# An antibody Fv against a bacterial DUF1737 protein

A tyrosine projects from the helix of our target, a bacterial DUF1737 domain-containing protein, and two alanines of the starting antibody Fv rest against it. The heavy chain (HC) follows this helix, while the light chain (LC) reaches across to the neighbouring strands. The structures are models, and every effect on binding is a prediction drawn from them, not a measurement.

Target: MSSKLNYKIITAIGEENNQNNNAFEKLENMVSVYLNEGWRPVGGVSVSSVVGPKTTGSTKDTWFTRATQAIVRETNE

Starting Fv: VH: QVQLQESGPGLVKPSETLSLTCAVSGYSIRKFAQLGWIRQPPGKGLEWIGSILGNGATYYNPSLKSRVTISVDTSKNQFSLKLSSVTAADTAVYYCAGTSATNGESQNWGQGTLVTVSS VL: QSVLTQPPSVSAAPGQKVTISCSGSSSSDGFLFVSWYQQLPGTAPKRLIYDNSKRASGIPDRFSGSKSGTSATLGITGLQTGDEADYYCGTNFDQFIEVFGGGTKLEIK

Computed backbone of the complex, before any changes:
Amino acid sequence: MSSKLNYKIITAIGEENNQNNNAFEKLENMVSVYLNEGWRPVGGVSVSSVVGPKTTGSTKDTWFTRATQAIVRETNE
Amino acid sequence: QVQLQESGPGLVKPSETLSLTCAVSGYSIRKFAQLGWIRQPPGKGLEWIGSILGNGATYYNPSLKSRVTISVDTSKNQFSLKLSSVTAADTAVYYCAGTSATNGESQNWGQGTLVTVSS
Amino acid sequence: QSVLTQPPSVSAAPGQKVTISCSGSSSSDGFLFVSWYQQLPGTAPKRLIYDNSKRASGIPDRFSGSKSGTSATLGITGLQTGDEADYYCGTNFDQFIEVFGGGTKLEIK
Repeated sequence: MSSKLNYKIITAIGEENNQNNNAFEKLENMVSVYLNEGWRPVGGVSVSSVVGPKTTGSTKDTWFTRATQAIVRETNE
Repeated sequence: QVQLQESGPGLVKPSETLSLTCAVSGYSIRKFAQLGWIRQPPGKGLEWIGSILGNGATYYNPSLKSRVTISVDTSKNQFSLKLSSVTAADTAVYYCAGTSATNGESQNWGQGTLVTVSS
Repeated sequence: QSVLTQPPSVSAAPGQKVTISCSGSSSSDGFLFVSWYQQLPGTAPKRLIYDNSKRASGIPDRFSGSKSGTSATLGITGLQTGDEADYYCGTNFDQFIEVFGGGTKLEIK
């Protein structure tokens, strides 16, 4: 019997200052599902952002945020 | 093998609530990272209705949000869709689908069920 | 309307190659993960590609996906008559919403 470590990167994307599209809330919910399935986080949350028009051709800019968490799980094979 | 199967009335009257159930067999519903409902009007494309995550969080298509409820019953290994105040525009084939938390690759769809909204 | 634009149809002969495009209308589409779905006549959609370029289990390597900026491409080589289907791109956009493109009908002539 041997065990293997499985590695996964979970990413959520959202808009700054939009409660209905919050990257951190999304990431929390996504990661929580995996934690309940035996995955554990590795390292901290990585955050990156880009600014640009919300839609092509718009003159209004919006910050979009990507929040990323690595997770691992040991399985038996 | 994992199987998803939609069930519910095939005919719904305008202004009533469309109610469907997706039964999951061969796999615990708790092990899906995401469960969702997608619809397809006859001859048209796919439209996402909404999703529910294992922790109970729900996400709905903004165009339908005020009319949609998705819920899960883990004891019956089922999840459901309710769409209120239906019109003829809600006539479609309705699919349930689930994405597994394990391996990240597994996604299973039901065969689909046609719901017609008509007097 | 769909925010993901696909050509309505493409056609090719058996054995040939084809590409199907999927163009996003939002700058945030550059961050999103793209999936590709095949829908054979009278059947439920089947996921071919996820995370932009990863093949789903059991999908042959003649199906490929790529993404550059806000545009994604499904490539199919060695076309077979059984590949005649509708193909949809999809992406997670707002609040775990799966946004689908309008679909592309592949005809094998």

Numbering is sequential along each chain. Binder residues carry HC or LC, and unlabelled residues are the target's.

## The helix face and its edges

The first candidate has glutamine in place of HC Ala57, which lies against Asn29, and tyrosine in place of HC Ala101, which lies against Tyr34. With these in place, predicted binding is weaker than for the starting design. No reliable pose emerges, though the larger side chains may crowd the helix.

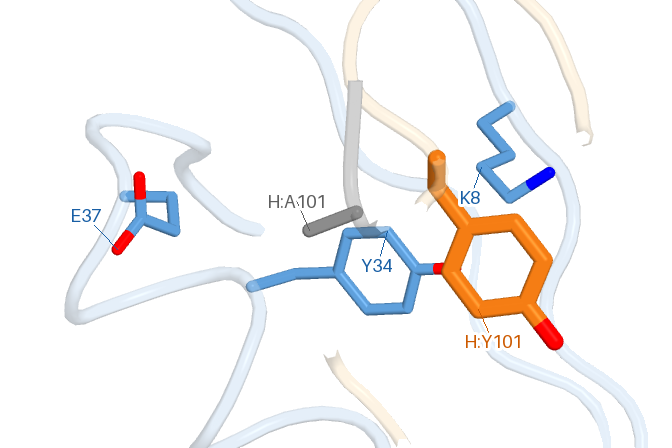
Tyrosine in place of HC Ala101, laid onto the earlier pose near Lys8, Tyr34 and Glu37, with the old side chain gray, the new one orange and target residues blue. Each close-up shows one of several predicted models, with close polar atoms joined by dashes; a bond that most other predictions lack is treated as absent in the text.

Next come valine in place of HC Leu53, glutamate in place of LC Asp94 and asparagine in place of LC Phe96. The leucine contacts Asn29, the aspartate grazes Lys26, and the phenylalanine covers Lys26 and Met30. In this model, the substitutions appear to leave the Fv worse at binding. Its placement is uncertain, but losing the ring over Met30 is a plausible cost.

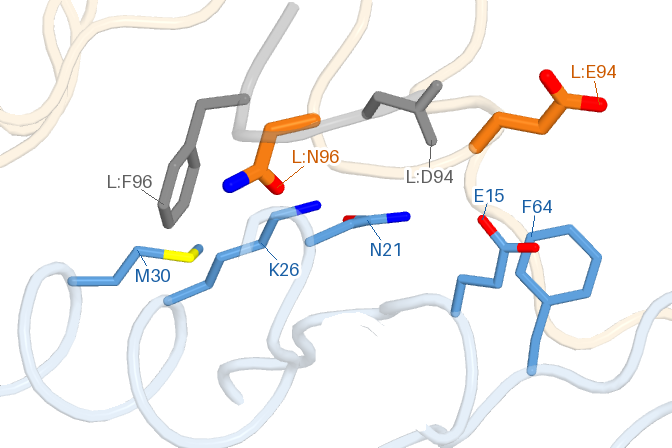
Asparagine in place of LC Phe96 and glutamate in place of LC Asp94, with Glu15, Lys26 and Met30.

Another candidate puts arginine in place of HC Leu53, beside Asn29, and glycine in place of LC Asp94, near Lys26. It is expected to fall short of the starting design. Without a trustworthy pose, we cannot divide the cost between the two.

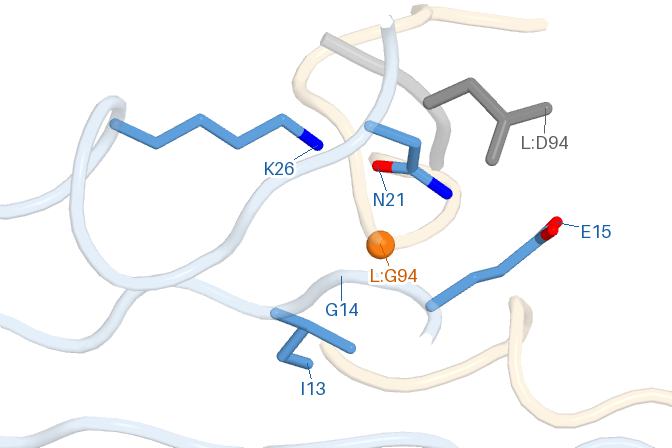
Glycine in place of LC Asp94, laid onto the earlier pose near Ile13, Glu15 and Lys26.

Now take serine in place of HC Ala33, glycine in place of HC Asn55 and asparagine in place of HC Ser100. HC Ala33 rests on Tyr34, HC Ser100 skims it, and HC Asn55 hydrogen-bonds to Asn29. With these introduced, predicted affinity falls. The pose is unresolved, although glycine necessarily gives up the side-chain hydrogen bond.

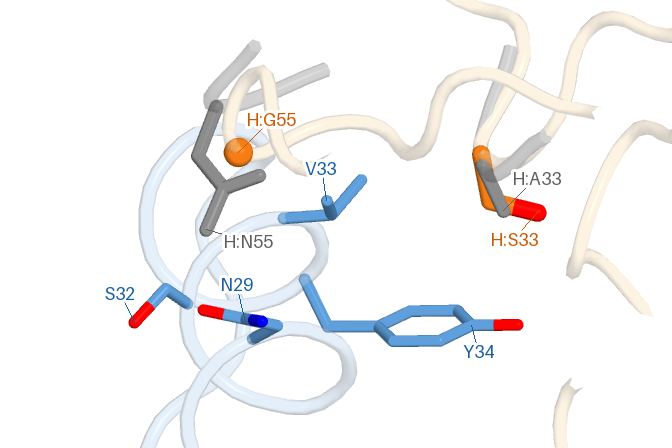
Glycine in place of HC Asn55 and serine in place of HC Ala33, laid onto the earlier pose near Asn29 and Tyr34.

The next candidate has tyrosine in place of HC Phe32, proline in place of HC Gly104 and serine in place of LC Gln95. The old residues only brush Val33, Lys8 and Lys26, respectively. Modelled binding is stronger, and this becomes the current lead. The proline settles against Lys8 and Trp39, and HC Leu53 gains Met30, while the tyrosine still only brushes Val33 and the serine has no lasting contact. Proline may add nonpolar contact and stiffen CDR-H3, but the credit belongs to the set.

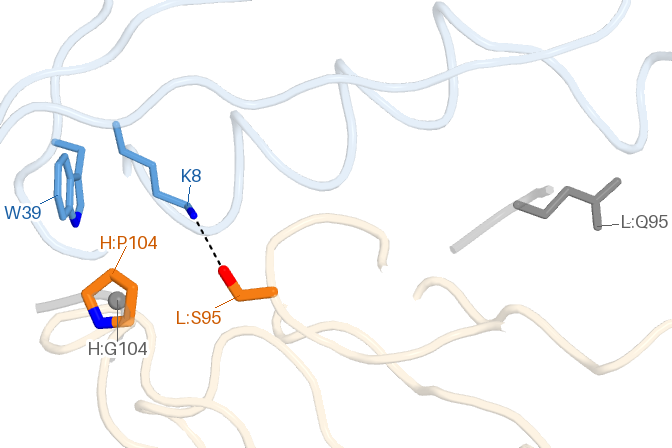
Serine in place of LC Gln95 and proline in place of HC Gly104, with Lys8 and Trp39 and the old binder laid onto the new pose.

## The end of the helix and the surrounding loops

Arginine in place of HC Ala101 comes with asparagine in place of LC Ser53 and aspartate in place of LC Phe93. The alanine now touches Glu37 and makes a backbone hydrogen bond to Trp39, while neither LC residue has a regular partner. The Fv appears far worse at binding in this model. No dependable pose results. Arginine might seem to suit Glu37, but there may be too little room for it.

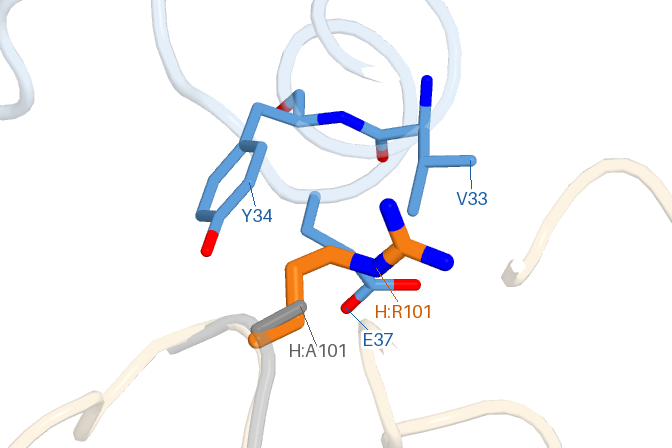
Arginine in place of HC Ala101, laid onto the earlier pose near Val33, Tyr34 and Glu37.

Consider valine in place of HC Ala33, tryptophan in place of HC Ser100 and aspartate in place of HC Thr102. The alanine contacts Tyr34, the serine just reaches it, and the threonine meets Arg73. This candidate is expected to fall far short of the current lead. The Fv adopts a different pose, with the aspartate against Val33 and the valine and tryptophan disengaged. Added bulk around Tyr34 may prevent the original fit.

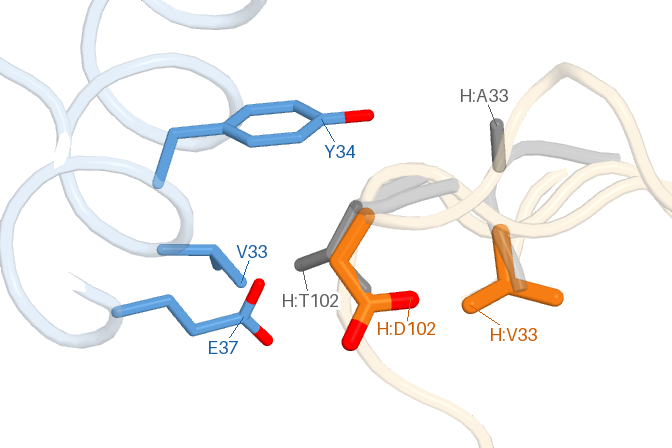
Aspartate in place of HC Thr102 and valine in place of HC Ala33, with Val33, Tyr34 and Glu37 and the old binder laid onto the new pose.

Then we have arginine in place of HC Lys31, threonine in place of HC Gln34 and glutamine in place of HC Tyr59. The lysine forms a salt bridge with Glu37, HC Gln34 grazes Met30, and the tyrosine lies on Lys26 while hydrogen-bonding to Asn29. Computed affinity drops. The pose changes, with the arginine pairing with Glu25, the new glutamine bonding to Glu15 and the threonine finding no partner. The original polar contacts may help keep the helix in register.

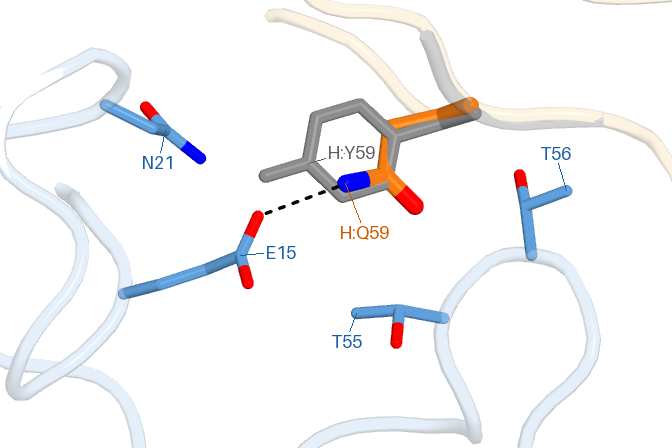
Glutamine in place of HC Tyr59, with Glu15, Asn21, Thr55 and Thr56 and the old binder laid onto the new pose.

Lysine in place of HC Ala101 is combined with tyrosine in place of HC Thr102 and tryptophan in place of LC Asp94. The alanine engages Glu37 and Trp39, the threonine touches Arg73, and the aspartate pairs with Lys8 in the current lead. Predicted binding is much weaker, and no convincing pose forms. All three side chains grow and an acid is lost, so both crowding and charge could contribute.

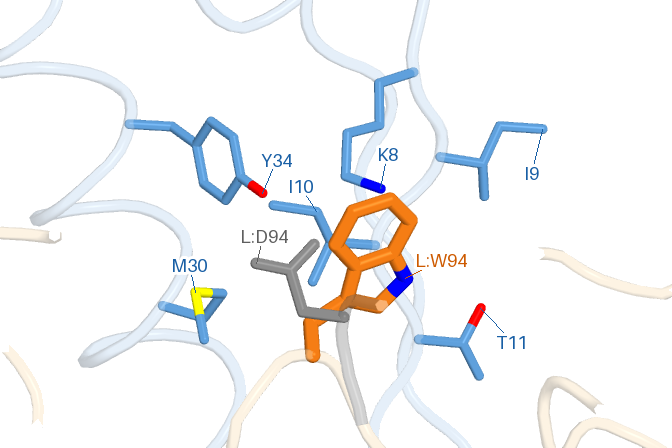
Tryptophan in place of LC Asp94, laid onto the earlier pose near Lys8, Ile10, Met30 and Tyr34.

## The light chain and the strands

The next candidate carries asparagine in place of LC Ser53 and serine in place of LC Ile97, where neither old residue consistently touches the target. In this model, the pair appears to leave the Fv better at binding, and both join the current lead. Neither new residue contacts the target, and HC Thr102 loses Arg73, so these contacts do not explain the gain.

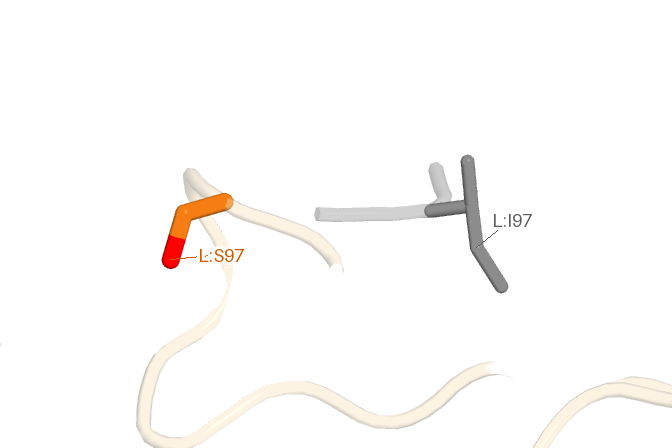
Serine in place of LC Ile97, with the old binder laid onto the new pose and no target residue close enough to draw.

Glutamine in place of HC Gly54 arrives with serine in place of HC Tyr59 and arginine in place of LC Phe33. The glycine skims Val33, the tyrosine holds Lys26 and Asn29, and the phenylalanine rests on Ile9. The candidate is expected to bind far less well than the current lead. Glutamine reaches Val33, but serine makes no lasting contact and arginine hardly meets Ile9. Elsewhere the HC gains contacts, including a salt bridge to Glu37, while LC Leu32 loses Thr11 and LC Asp51 loses its salt bridge to Lys8. Removing two aromatic rings probably outweighs the gains.

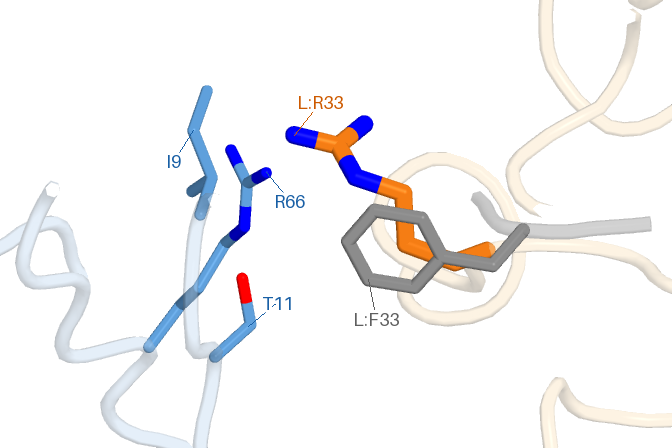
Arginine in place of LC Phe33, with Ile9, Thr11 and Arg66.

Serine in place of LC Asp29 changes a residue that forms a salt bridge with Arg66. With it introduced, predicted affinity holds about steady, and the current lead stays. A backbone hydrogen bond to Arg66 replaces the salt bridge, suggesting that the charge pair is dispensable.

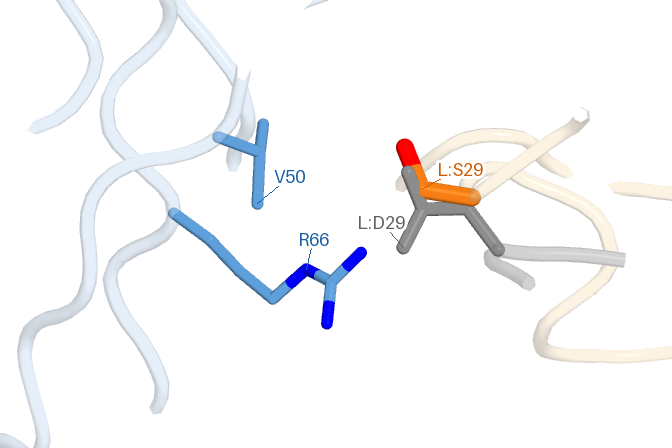
Serine in place of LC Asp29, with Val50 and Arg66.

Now put methionine in place of LC Asp94. In the current lead, this aspartate lies along Thr11, Ala12 and Ile13, hydrogen-bonds to the Ile13 backbone and pairs with Lys26. Modelled binding is far weaker. Methionine lies against Lys8 instead, and LC Phe33 loses Ile9. The likely reason is that a short carboxylate can serve both a backbone amide and a lysine, which methionine cannot. Earlier candidates with glutamate, glycine or tryptophan here also lose ground, though each has other substitutions.

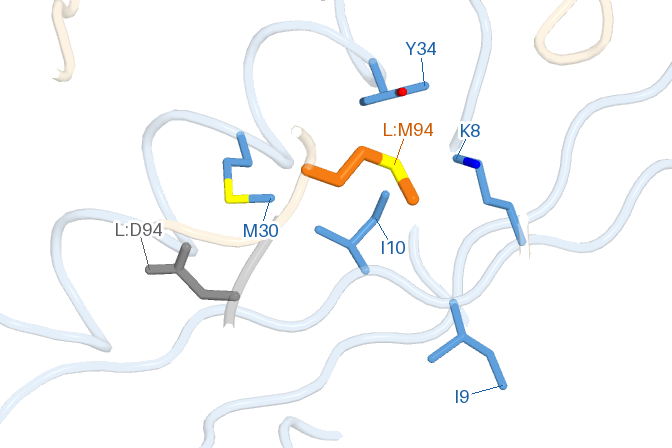
Methionine in place of LC Asp94, with Lys8, Ile9, Ile10 and Met30 and the old binder laid onto the new pose.

## Around Val33, Asn36 and Glu37

Glutamine in place of HC Lys31 alters a side chain that lies against Glu37. In this model, that alone appears to leave the Fv far worse at binding. Glutamine scarcely reaches Glu37. Lysine's length and positive charge probably both matter, even though the current lead shows no salt bridge here.

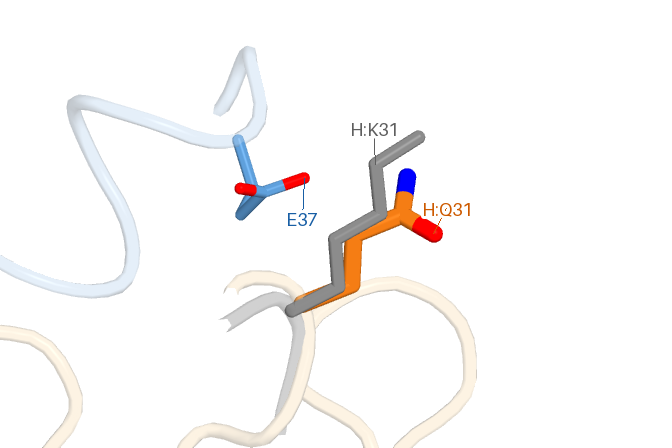
Glutamine in place of HC Lys31, beside Glu37.

Tyrosine in place of HC Gly54 alters a position that only skims Val33. Given this substitution, the candidate is expected to surpass the current lead, and it is carried forward. The tyrosine lies on Val33 and hydrogen-bonds to Asn36, while HC Pro104 regains Lys8 and HC Ala57 loses Asn29. A ring tipped with a hydroxyl seems well matched to a nonpolar patch beside an amide.

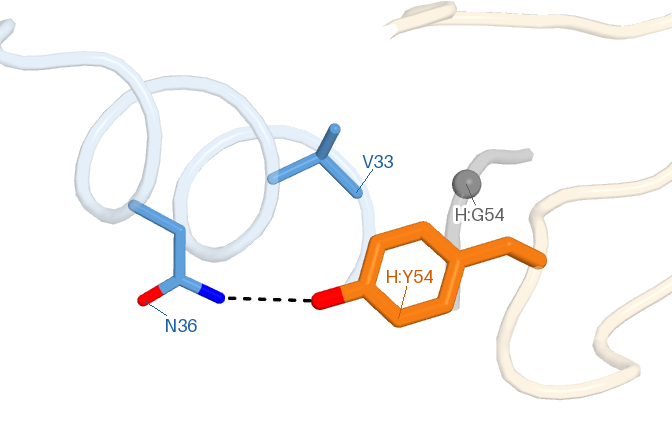
Tyrosine in place of HC Gly54, with Val33 and Asn36.

Next are asparagine in place of HC Tyr54, glycine in place of HC Thr102 and glutamate in place of LC Asp51. The tyrosine holds Val33 and Asn36, the threonine now hydrogen-bonds to Glu37 and through its backbone to Arg73, and the aspartate pairs with Lys8. Computed affinity falls sharply. There is no reliable pose to inspect, but losing the ring and the threonine hydroxyl while lengthening the acid could disturb all three sites.

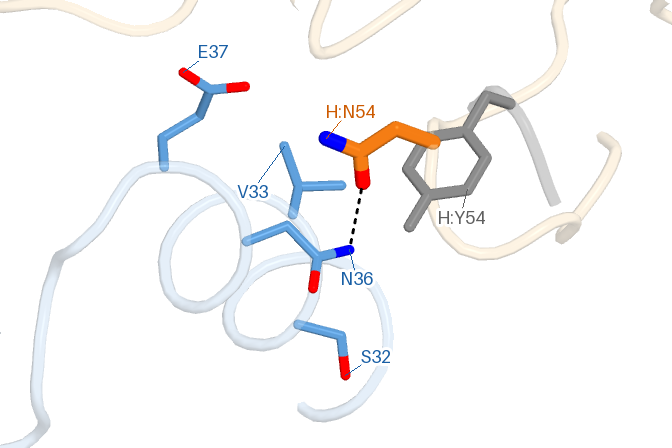
Asparagine in place of HC Tyr54, with Ser32, Val33, Asn36 and Glu37.

## The rim at Arg66

One candidate has proline in place of LC Asp29, which lies against Arg66 and forms a salt bridge with it. Predicted binding is about the same as for the current lead, which is retained. Proline contacts Ile13 and Val50, while HC Leu53 gains Val33 and LC Ser95 gains Ile10. This looks like an even exchange of polar for nonpolar contact.

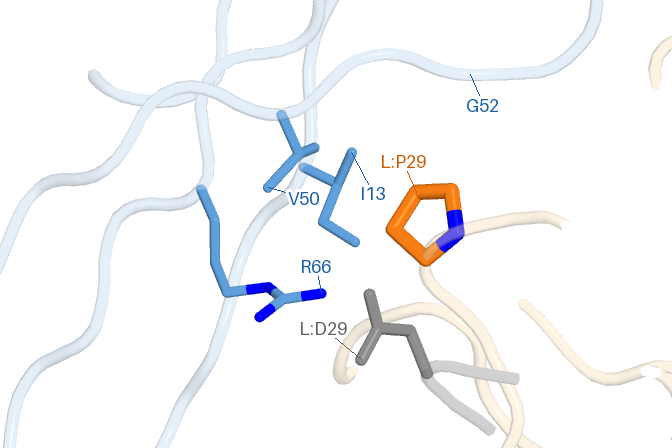
Proline in place of LC Asp29, with Ile13, Val50, Gly52 and Arg66.

Serine in place of LC Asp29, the partner of Arg66, is also tried on the current lead. In this model, it appears to leave the Fv no better or worse at binding, and it is not kept. Serine only grazes Arg66, which again suggests that this salt bridge adds little.

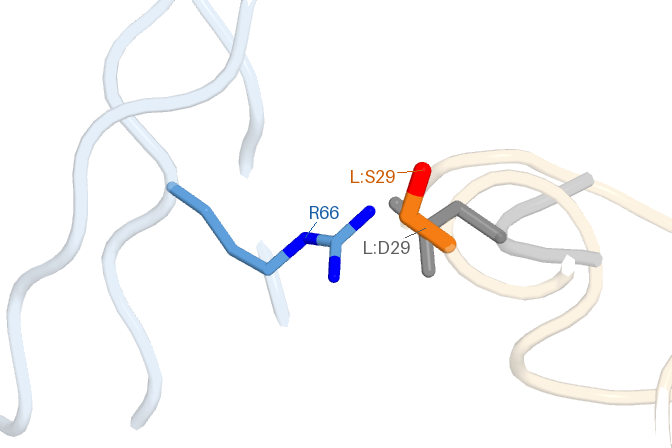
Serine in place of LC Asp29, beside Arg66.

## The whole interface

The best design has tyrosine in place of both HC Phe32 and HC Gly54, proline in place of HC Gly104, asparagine in place of LC Ser53, and serine in place of both LC Gln95 and LC Ile97. It is predicted to bind far better than the starting Fv, with moderate confidence in the modelled interface.

Final Fv: VH: QVQLQESGPGLVKPSETLSLTCAVSGYSIRKYAQLGWIRQPPGKGLEWIGSILYNGATYYNPSLKSRVTISVDTSKNQFSLKLSSVTAADTAVYYCAGTSATNPESQNWGQGTLVTVSS VL: QSVLTQPPSVSAAPGQKVTISCSGSSSSDGFLFVSWYQQLPGTAPKRLIYDNNKRASGIPDRFSGSKSGTSATLGITGLQTGDEADYYCGTNFDSFSEVFGGGTKLEIK

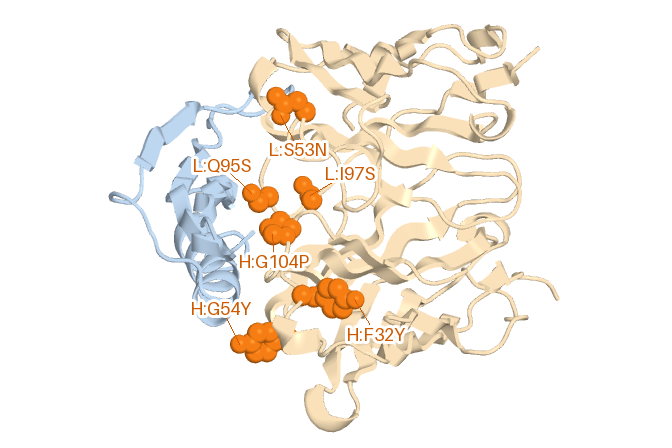
The final complex, with the target pale blue, the binder pale orange and side chains that differ from the start as orange spheres.

Along the helix, the predictions favor tyrosine at HC 54, spanning Val33 and Asn36, and lysine at HC 31, beside Glu37. Both preferences rest on single substitutions. Grouped substitutions give softer support to HC Leu53 and LC Phe96 over Met30, HC Asn55 and HC Tyr59 bonding to Asn29, HC Thr102 bonding to Glu37, and HC Pro104 against Lys8 and Trp39.

Along the strands, they most clearly favor aspartate at LC 94, linking the Ile13 backbone with Lys26 on the helix. More tentatively, they favor an aromatic ring at LC 33 on Ile9 and aspartate at LC 51 beside Lys8. LC 29 is permissive, accepting aspartate, serine or proline.

The changes to avoid, on these predictions, are removing the charge at HC 31 or LC 94, trading interface aromatics for polar side chains, and probably adding bulk at HC 33, 100 or 101, where small residues fit close to Tyr34.